A phenylalanine in a loop just beyond a β-strand is the landmark of this site on a Cro/CI family transcriptional regulator from Pseudomonas.

Target sequence: MISENCGVADSIRLPLDEFARGRQDAAAKDLGVRQAAISKALRVGRTIFVTRHADGSCSAFEERPFPSQRVGGAA

Starting minibinder, 76 residues: SKYYENAEVFIQSLVKRGKNYYLTMFIKMGSNSMTLKLRISEKDFKKYSLDRIIREGRYTAKEVAFSFFFEEDFNQ

Computed backbone of the complex, before any changes:
Amino acid sequence: MISENCGVADSIRLPLDEFARGRQDAAAKDLGVRQAAISKALRVGRTIFVTRHADGSCSAFEERPFPSQRVGGAA
Amino acid sequence: SKYYENAEVFIQSLVKRGKNYYLTMFIKMGSNSMTLKLRISEKDFKKYSLDRIIREGRYTAKEVAFSFFFEEDFNQ
Repeated sequence: MISENCGVADSIRLPLDEFARGRQDAAAKDLGVRQAAISKALRVGRTIFVTRHADGSCSAFEERPFPSQRVGGAA
Repeated sequence: SKYYENAEVFIQSLVKRGKNYYLTMFIKMGSNSMTLKLRISEKDFKKYSLDRIIREGRYTAKEVAFSFFFEEDFNQ
């Protein structure tokens, strides 16, 4: 069975919680942020997607309301 | 934060759909990048004078990104 996300010609896109599972420090380095920012984003439940490009670089994507409205899930 | 003073912010699009504006910004930090898409009500777009982003460009978009994104996500 051919997976649509087997790392072929297109970039691989993962939710941040899967991208950083068991590897928050490495994920932070991949994204150019501090590990604490990864930990906080996961704790507060932000919906962030990470794309790893063929050249090894990483991009993040987030859609959210402005001004910030993270109520409902905040601790 | 000094880490984020070198970030570059580019406006990719500003589109109105129904009662919402969608502002998409590309934020480059060295070899990495982030795309931030903000959903902004028509009311809030006026309240924060965000039409200035179109006229003043990158400086205003960077202030919006810094007030939400960098302080919360990159300093803590």

Every structure and every verdict on binding here comes from prediction, not measurement.

The binder's third strand pairs with the target strand around Ala60 to Arg64, while several binder side chains surround that landmark, target Phe66. Each variant is built from and compared with the reference, the best design so far.

## T35I and L36Y

Problem: Binder strand residue Thr35 pairs with target Ala60 and Glu62, and its neighbour Leu36 rests against target Glu62 and Arg64. What do T35I and L36Y do?

Solution: The variant is expected to be a weaker binder. No reliable pose emerges, so contacts cannot explain why.

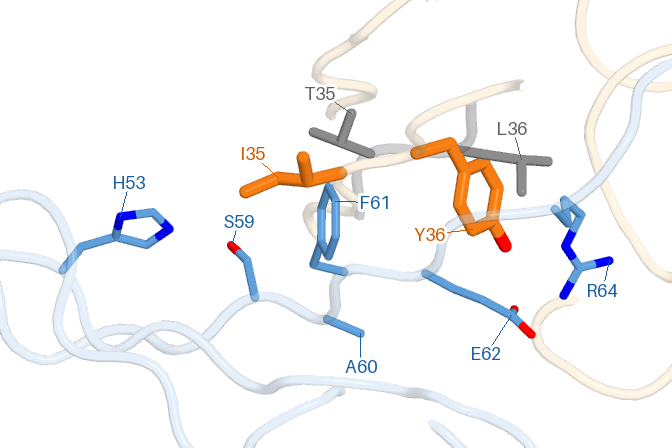
T35I and L36Y near target Ala60, Phe61, Glu62 and Arg64, with old side chains gray, new ones orange and target residues blue. Here and below, any dashes link polar atoms that lie close in one sampled model; the text counts only contacts that most of the models share.

## V64A and E71G

Problem: Val64, in the binder's third helix, touches target Phe66; binder loop residue Glu71 has no lasting partner. What follows from V64A and E71G?

Solution: A far stronger binder is expected, and it becomes the reference. Ala64 hydrogen-bonds through its backbone to target Arg46, and Gly71 grazes target Ala37. The pose shifts, bringing binder Ile53 and Glu56 onto target Phe66 and moving binder Phe68 into a hydrophobic patch. The smaller alanine may permit this seating, though neither replacement is tested alone.

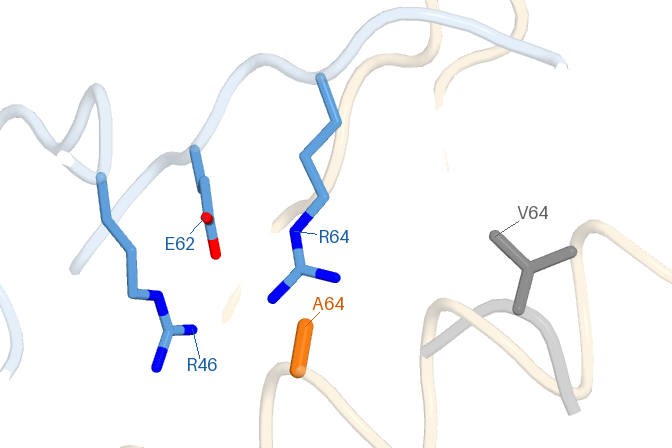
V64A near target Arg46, Glu62 and Arg64, with the old binder laid onto the new pose.

## I40K and E56M

Problem: Binder Ile40, on the strand, and Glu56, on the third helix, both meet target Phe66. How do I40K and E56M fare?

Solution: The prediction is a weaker binder. Both new residues still reach Phe66, but binder Asp44 and Tyr48 lose target Pro67, suggesting disturbed packing around that loop.

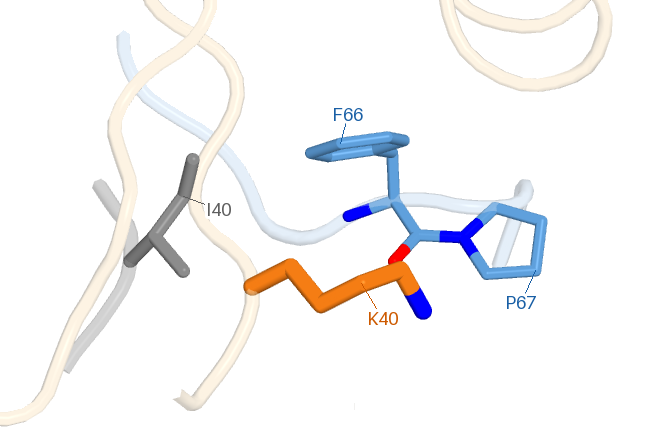
I40K beside target Phe66 and Pro67.

## D44E and F68I

Problem: Asp44, in the binder's second helix, touches target Pro67, while binder Phe68 nestles among target Leu31, Val33, Ala41, Ile48 and Ala60. What about D44E with F68I?

Solution: This pair is expected to make a far weaker binder. Glu44 keeps its contact, but Ile68 only skims the patch, probably because a short, branched side chain cannot reach in.

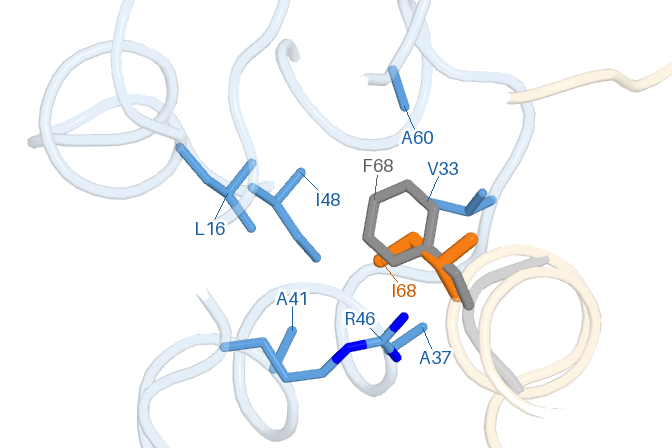
F68I among target Val33, Ala37, Ala41 and Ile48.

## M34Y and E72Y

Problem: Binder strand residue Met34 lies against target Ala60 and Glu62; binder loop residue Glu72 brushes target Arg34. Where do M34Y and E72Y lead?

Solution: They lead to weaker predicted binding. Tyr34 hydrogen-bonds to the backbone of target Leu31, and Tyr72 finds no stable partner. A shifted pose takes binder Ile53 and Glu56 off target Phe66, perhaps outweighing the new bond.

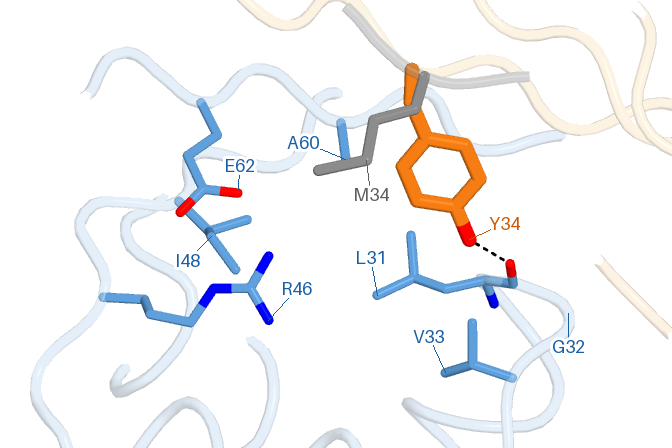
M34Y near target Leu31, Ala60 and Glu62.

## S33E and K62R

Problem: On the binder, strand residue Ser33 scarcely reaches target Ser59 and Ala60, and helical Lys62 makes no sustained contact. What happens with S33E and K62R?

Solution: Expect a weaker binder. Glu33 gains backbone pairing with target Ala60, while Arg62 stays free. The pose moves and again sheds contacts with target Phe66, a plausible cost.

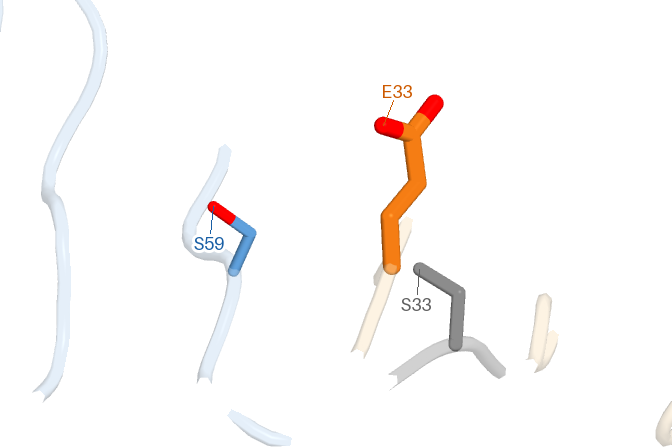
S33E beside target Ser59.

## S33H and F69M

Problem: Binder Ser33 only skirts the target strand, and Phe69, in the binder's third helix, touches target Val33. How do S33H and F69M compare?

Solution: The variant is expected to be a stronger binder and becomes the reference. His33 leans on target Ser59, Met69 retains Val33, and binder Asn32 hydrogen-bonds to the target backbone at Leu31 and Gly32. A closer fit there may explain the joint gain.

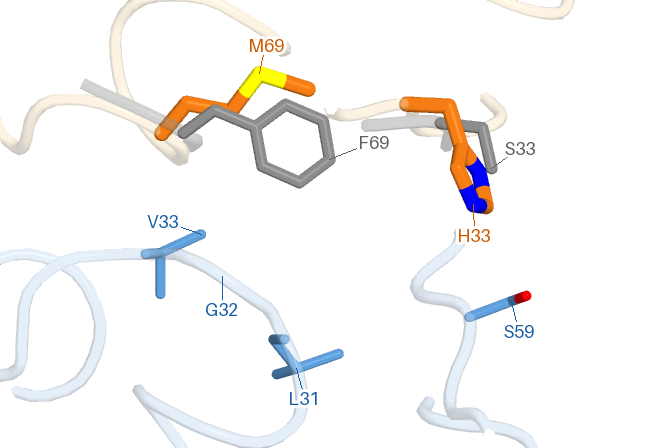
F69M and S33H near target Val33 and Ser59.

## I53Q and A64W

Problem: In the binder's third helix, Ile53 touches target Phe66 and Ala64 bonds to target Arg46. What comes of I53Q and A64W?

Solution: A far weaker binder is predicted. The pose shifts, and neither new residue holds a contact. Tryptophan may be too bulky here, and polar glutamine a poor partner for an aromatic ring.

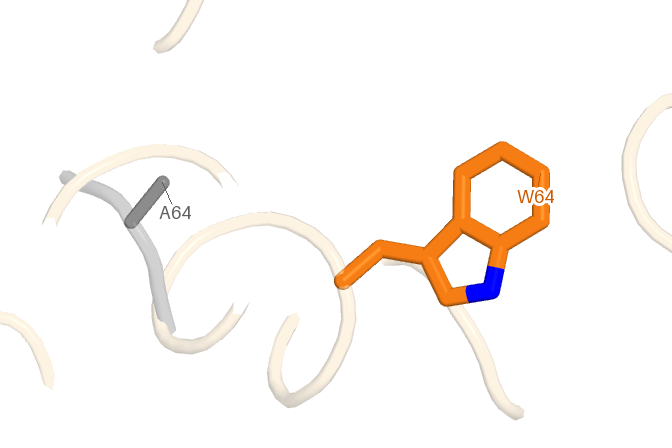
A64W, with the old binder laid onto the new pose and no target residue close enough to draw.

## M34L and F70D

Problem: Binder Met34 touches target Ile48, Ala60 and Glu62; the helical backbone of binder Phe70 hydrogen-bonds to target Arg34. What do M34L and F70D change?

Solution: Binding is expected to be far weaker. The pose moves, Leu34 keeps only Ala60, and Asp70 disengages. Shorter reach or the new charge could be responsible.

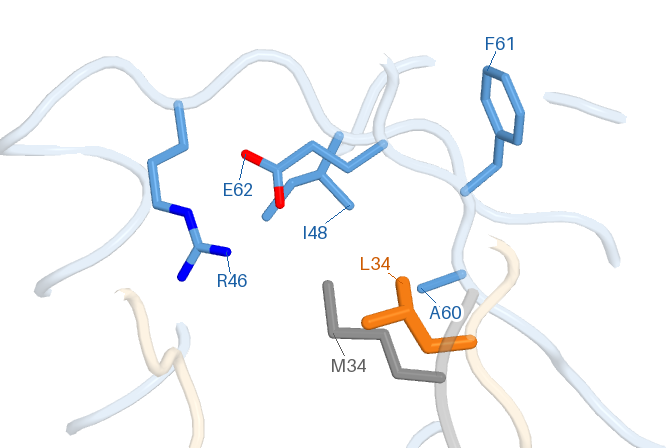
M34L near target Ile48, Ala60 and Glu62.

## L36P and D73E

Problem: Binder Leu36 contacts target Glu62 and Arg64, and binder loop residue Asp73 forms a salt bridge with target Lys40. How do L36P and D73E fare?

Solution: The variant is expected to be a far weaker binder, with no dependable pose. Proline lacks a backbone NH and may distort the pairing strand.

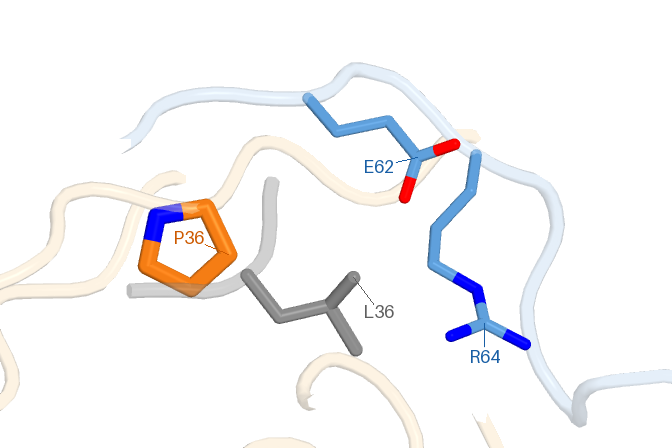
L36P beside target Glu62 and Arg64.

## L36D and D73K

Problem: Binder Leu36 again starts against target Glu62 and Arg64, and binder Asp73 against target Lys40. What if the replacements are L36D and D73K?

Solution: Predicted binding is far weaker. The pose is uncertain, so repulsion is only a guess: aspartate from target Glu62, lysine from target Lys40.

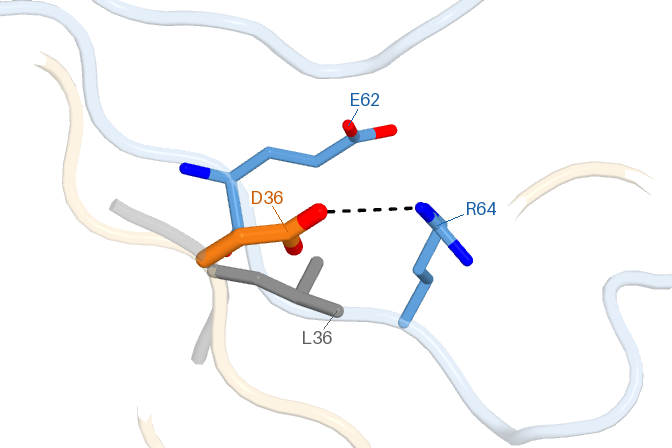
L36D beside target Glu62 and Arg64.

## N32L and K37R

Problem: On the binder strand, Asn32 bonds to the backbone of target Leu31 and Gly32, and Lys37 pairs with target Glu62 and Arg64. What follows from N32L and K37R?

Solution: A stronger binder is expected, and this becomes the reference. Leu32 meets target Val33, while Arg37 keeps the pairing, lies against target Phe61 and forms a salt bridge with target Glu63. Both hydrophobic contact and charge matching may contribute.

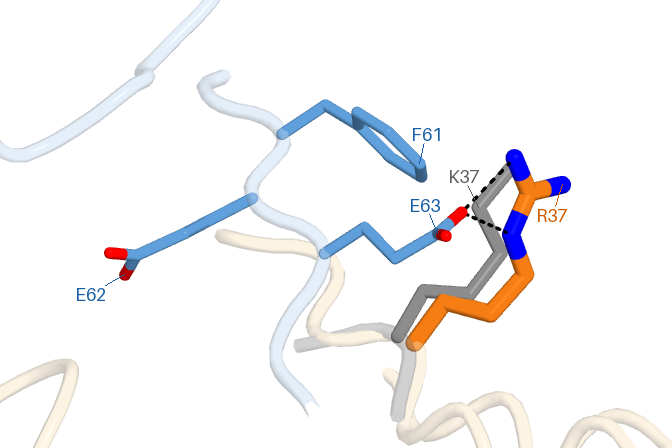
K37R beside target Phe61, Glu62 and Glu63.

## I40E and E72R

Problem: Binder Ile40 touches target Phe66, and binder Glu72 grazes target Lys40. What do I40E and E72R do?

Solution: Expected binding is about the same, so the reference stands. Glu40 still touches the ring, presumably through its methylene groups, and Arg72 has no regular partner.

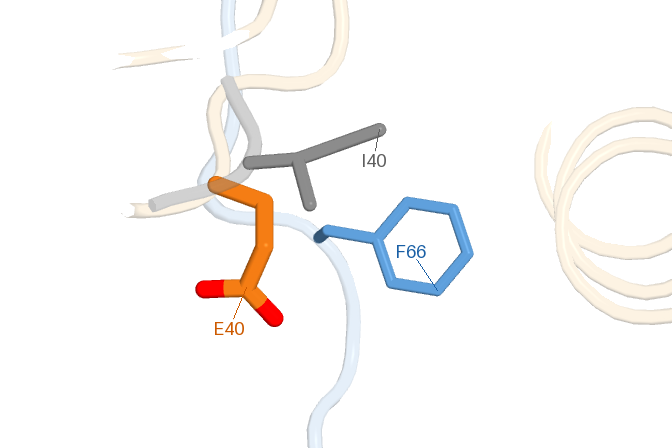
I40E beside target Phe66.

## L32P and S67E

Problem: Binder Leu32 touches target Val33; Ser67, in the binder's third helix, hydrogen-bonds to target Arg46. What about L32P with S67E?

Solution: The result is expected to be a far weaker binder. In a shifted pose, Pro32 meets target Leu31, and Glu67 misses Arg46 despite its opposite charge. Strand distortion or the lost hydrogen bond may be the cause.

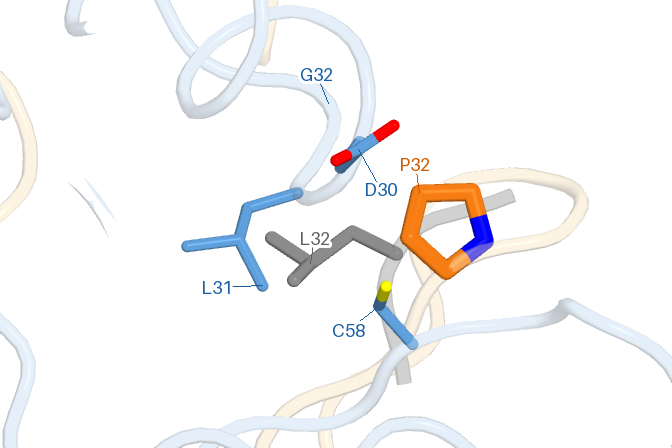
L32P near target Asp30, Leu31 and Gly32, with the old binder laid onto the new pose.

## R39K and F68M

Problem: Binder strand residue Arg39 forms a salt bridge with target Glu63, and binder Phe68 fills the hydrophobic patch. How do R39K and F68M compare?

Solution: Little change in binding is predicted, and neither is kept. Lys39 preserves backbone pairing without the bridge, and Met68 retains only target Ile48. The contacts do not explain this tolerance.

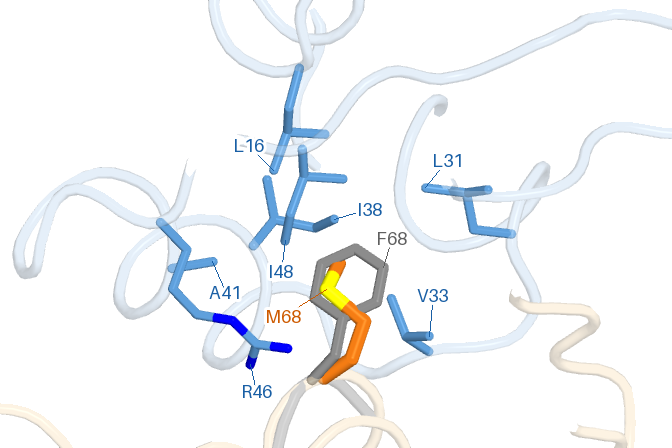
F68M among target Leu16, Leu31, Val33 and Ile48.

## M34F and F74L

Problem: Binder Met34 touches target Ala60 and Glu62; binder loop residue Phe74 rests on target Arg46 and Arg64. What happens with M34F and F74L?

Solution: A comparable binder is expected, leaving the reference in place. Phe34 keeps both partners, while Leu74 loses contact, perhaps offset by small gains elsewhere.

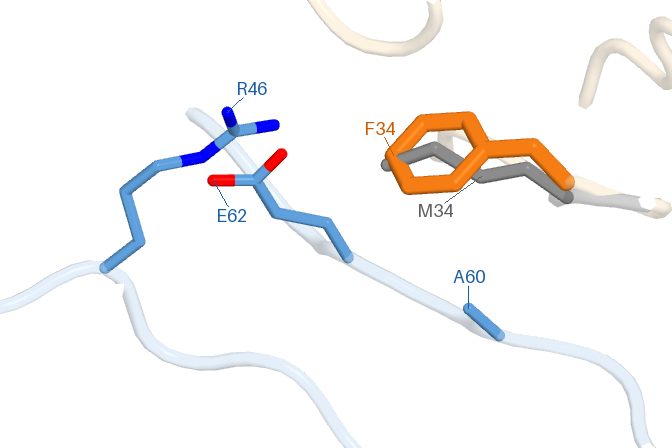
M34F near target Arg46, Ala60 and Glu62.

## L38F and M69I

Problem: Binder strand residue Leu38 touches target Phe66; binder Met69 touches target Val33 and pairs with target Arg34. Where do L38F and M69I lead?

Solution: The variant is expected to be a weaker binder. Those contacts survive and Phe38 adds target Arg64, but binder Leu32 and Asp44 lose target Val33 and Pro67, respectively. The altered shapes may displace neighbours.

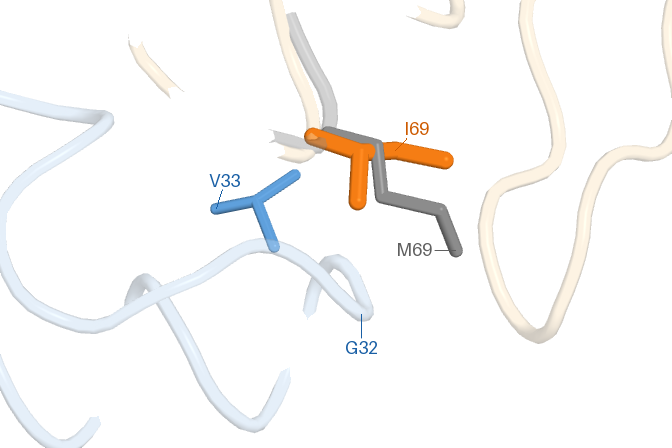
M69I beside target Gly32 and Val33.

## What the target wants

The best design overall carries V64A, E71G, S33H, F69M, N32L and K37R. Its modelled interface is confident, and it is expected to be a far stronger binder than the start.

Final sequence: SKYYENAEVFIQSLVKRGKNYYLTMFIKMGSLHMTLRLRISEKDFKKYSLDRIIREGRYTAKEAAFSFMFGEDFNQ

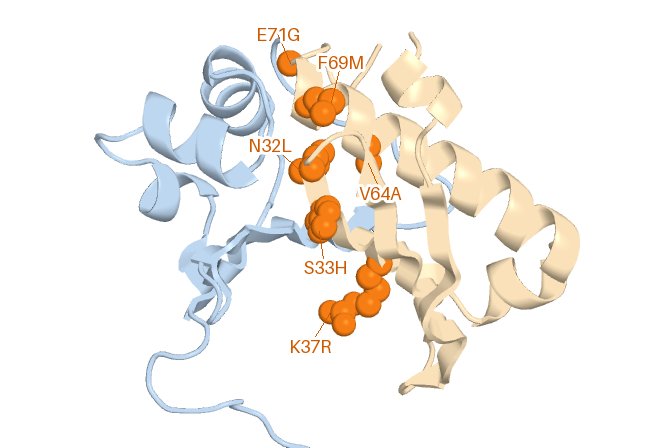
The final complex, with the target pale blue, the binder pale orange and side chains that differ from the start as orange spheres.

The predictions favor a binder strand whose positions 33, 35, 37 and 39 pair with the target backbone from Ala60 to Phe66. Along it, they prefer leucine at 32, 36 and 38, histidine at 33, methionine or phenylalanine at 34, and arginine at 37 facing target Glu63. Binder positions 38, 40, 53 and 56 enclose target Phe66.

On the binder's third helix, they favor small residues at 64 and 67 beside target Arg46, phenylalanine or methionine at 68 for the hydrophobic patch, and methionine at 69 against target Val33.

They disfavor proline in the strand, aspartate or tyrosine at 36, bulk at 64, isoleucine at 68, and shifts that pull the helix off target Phe66. Because replacements come in pairs, each single-position preference remains an inference.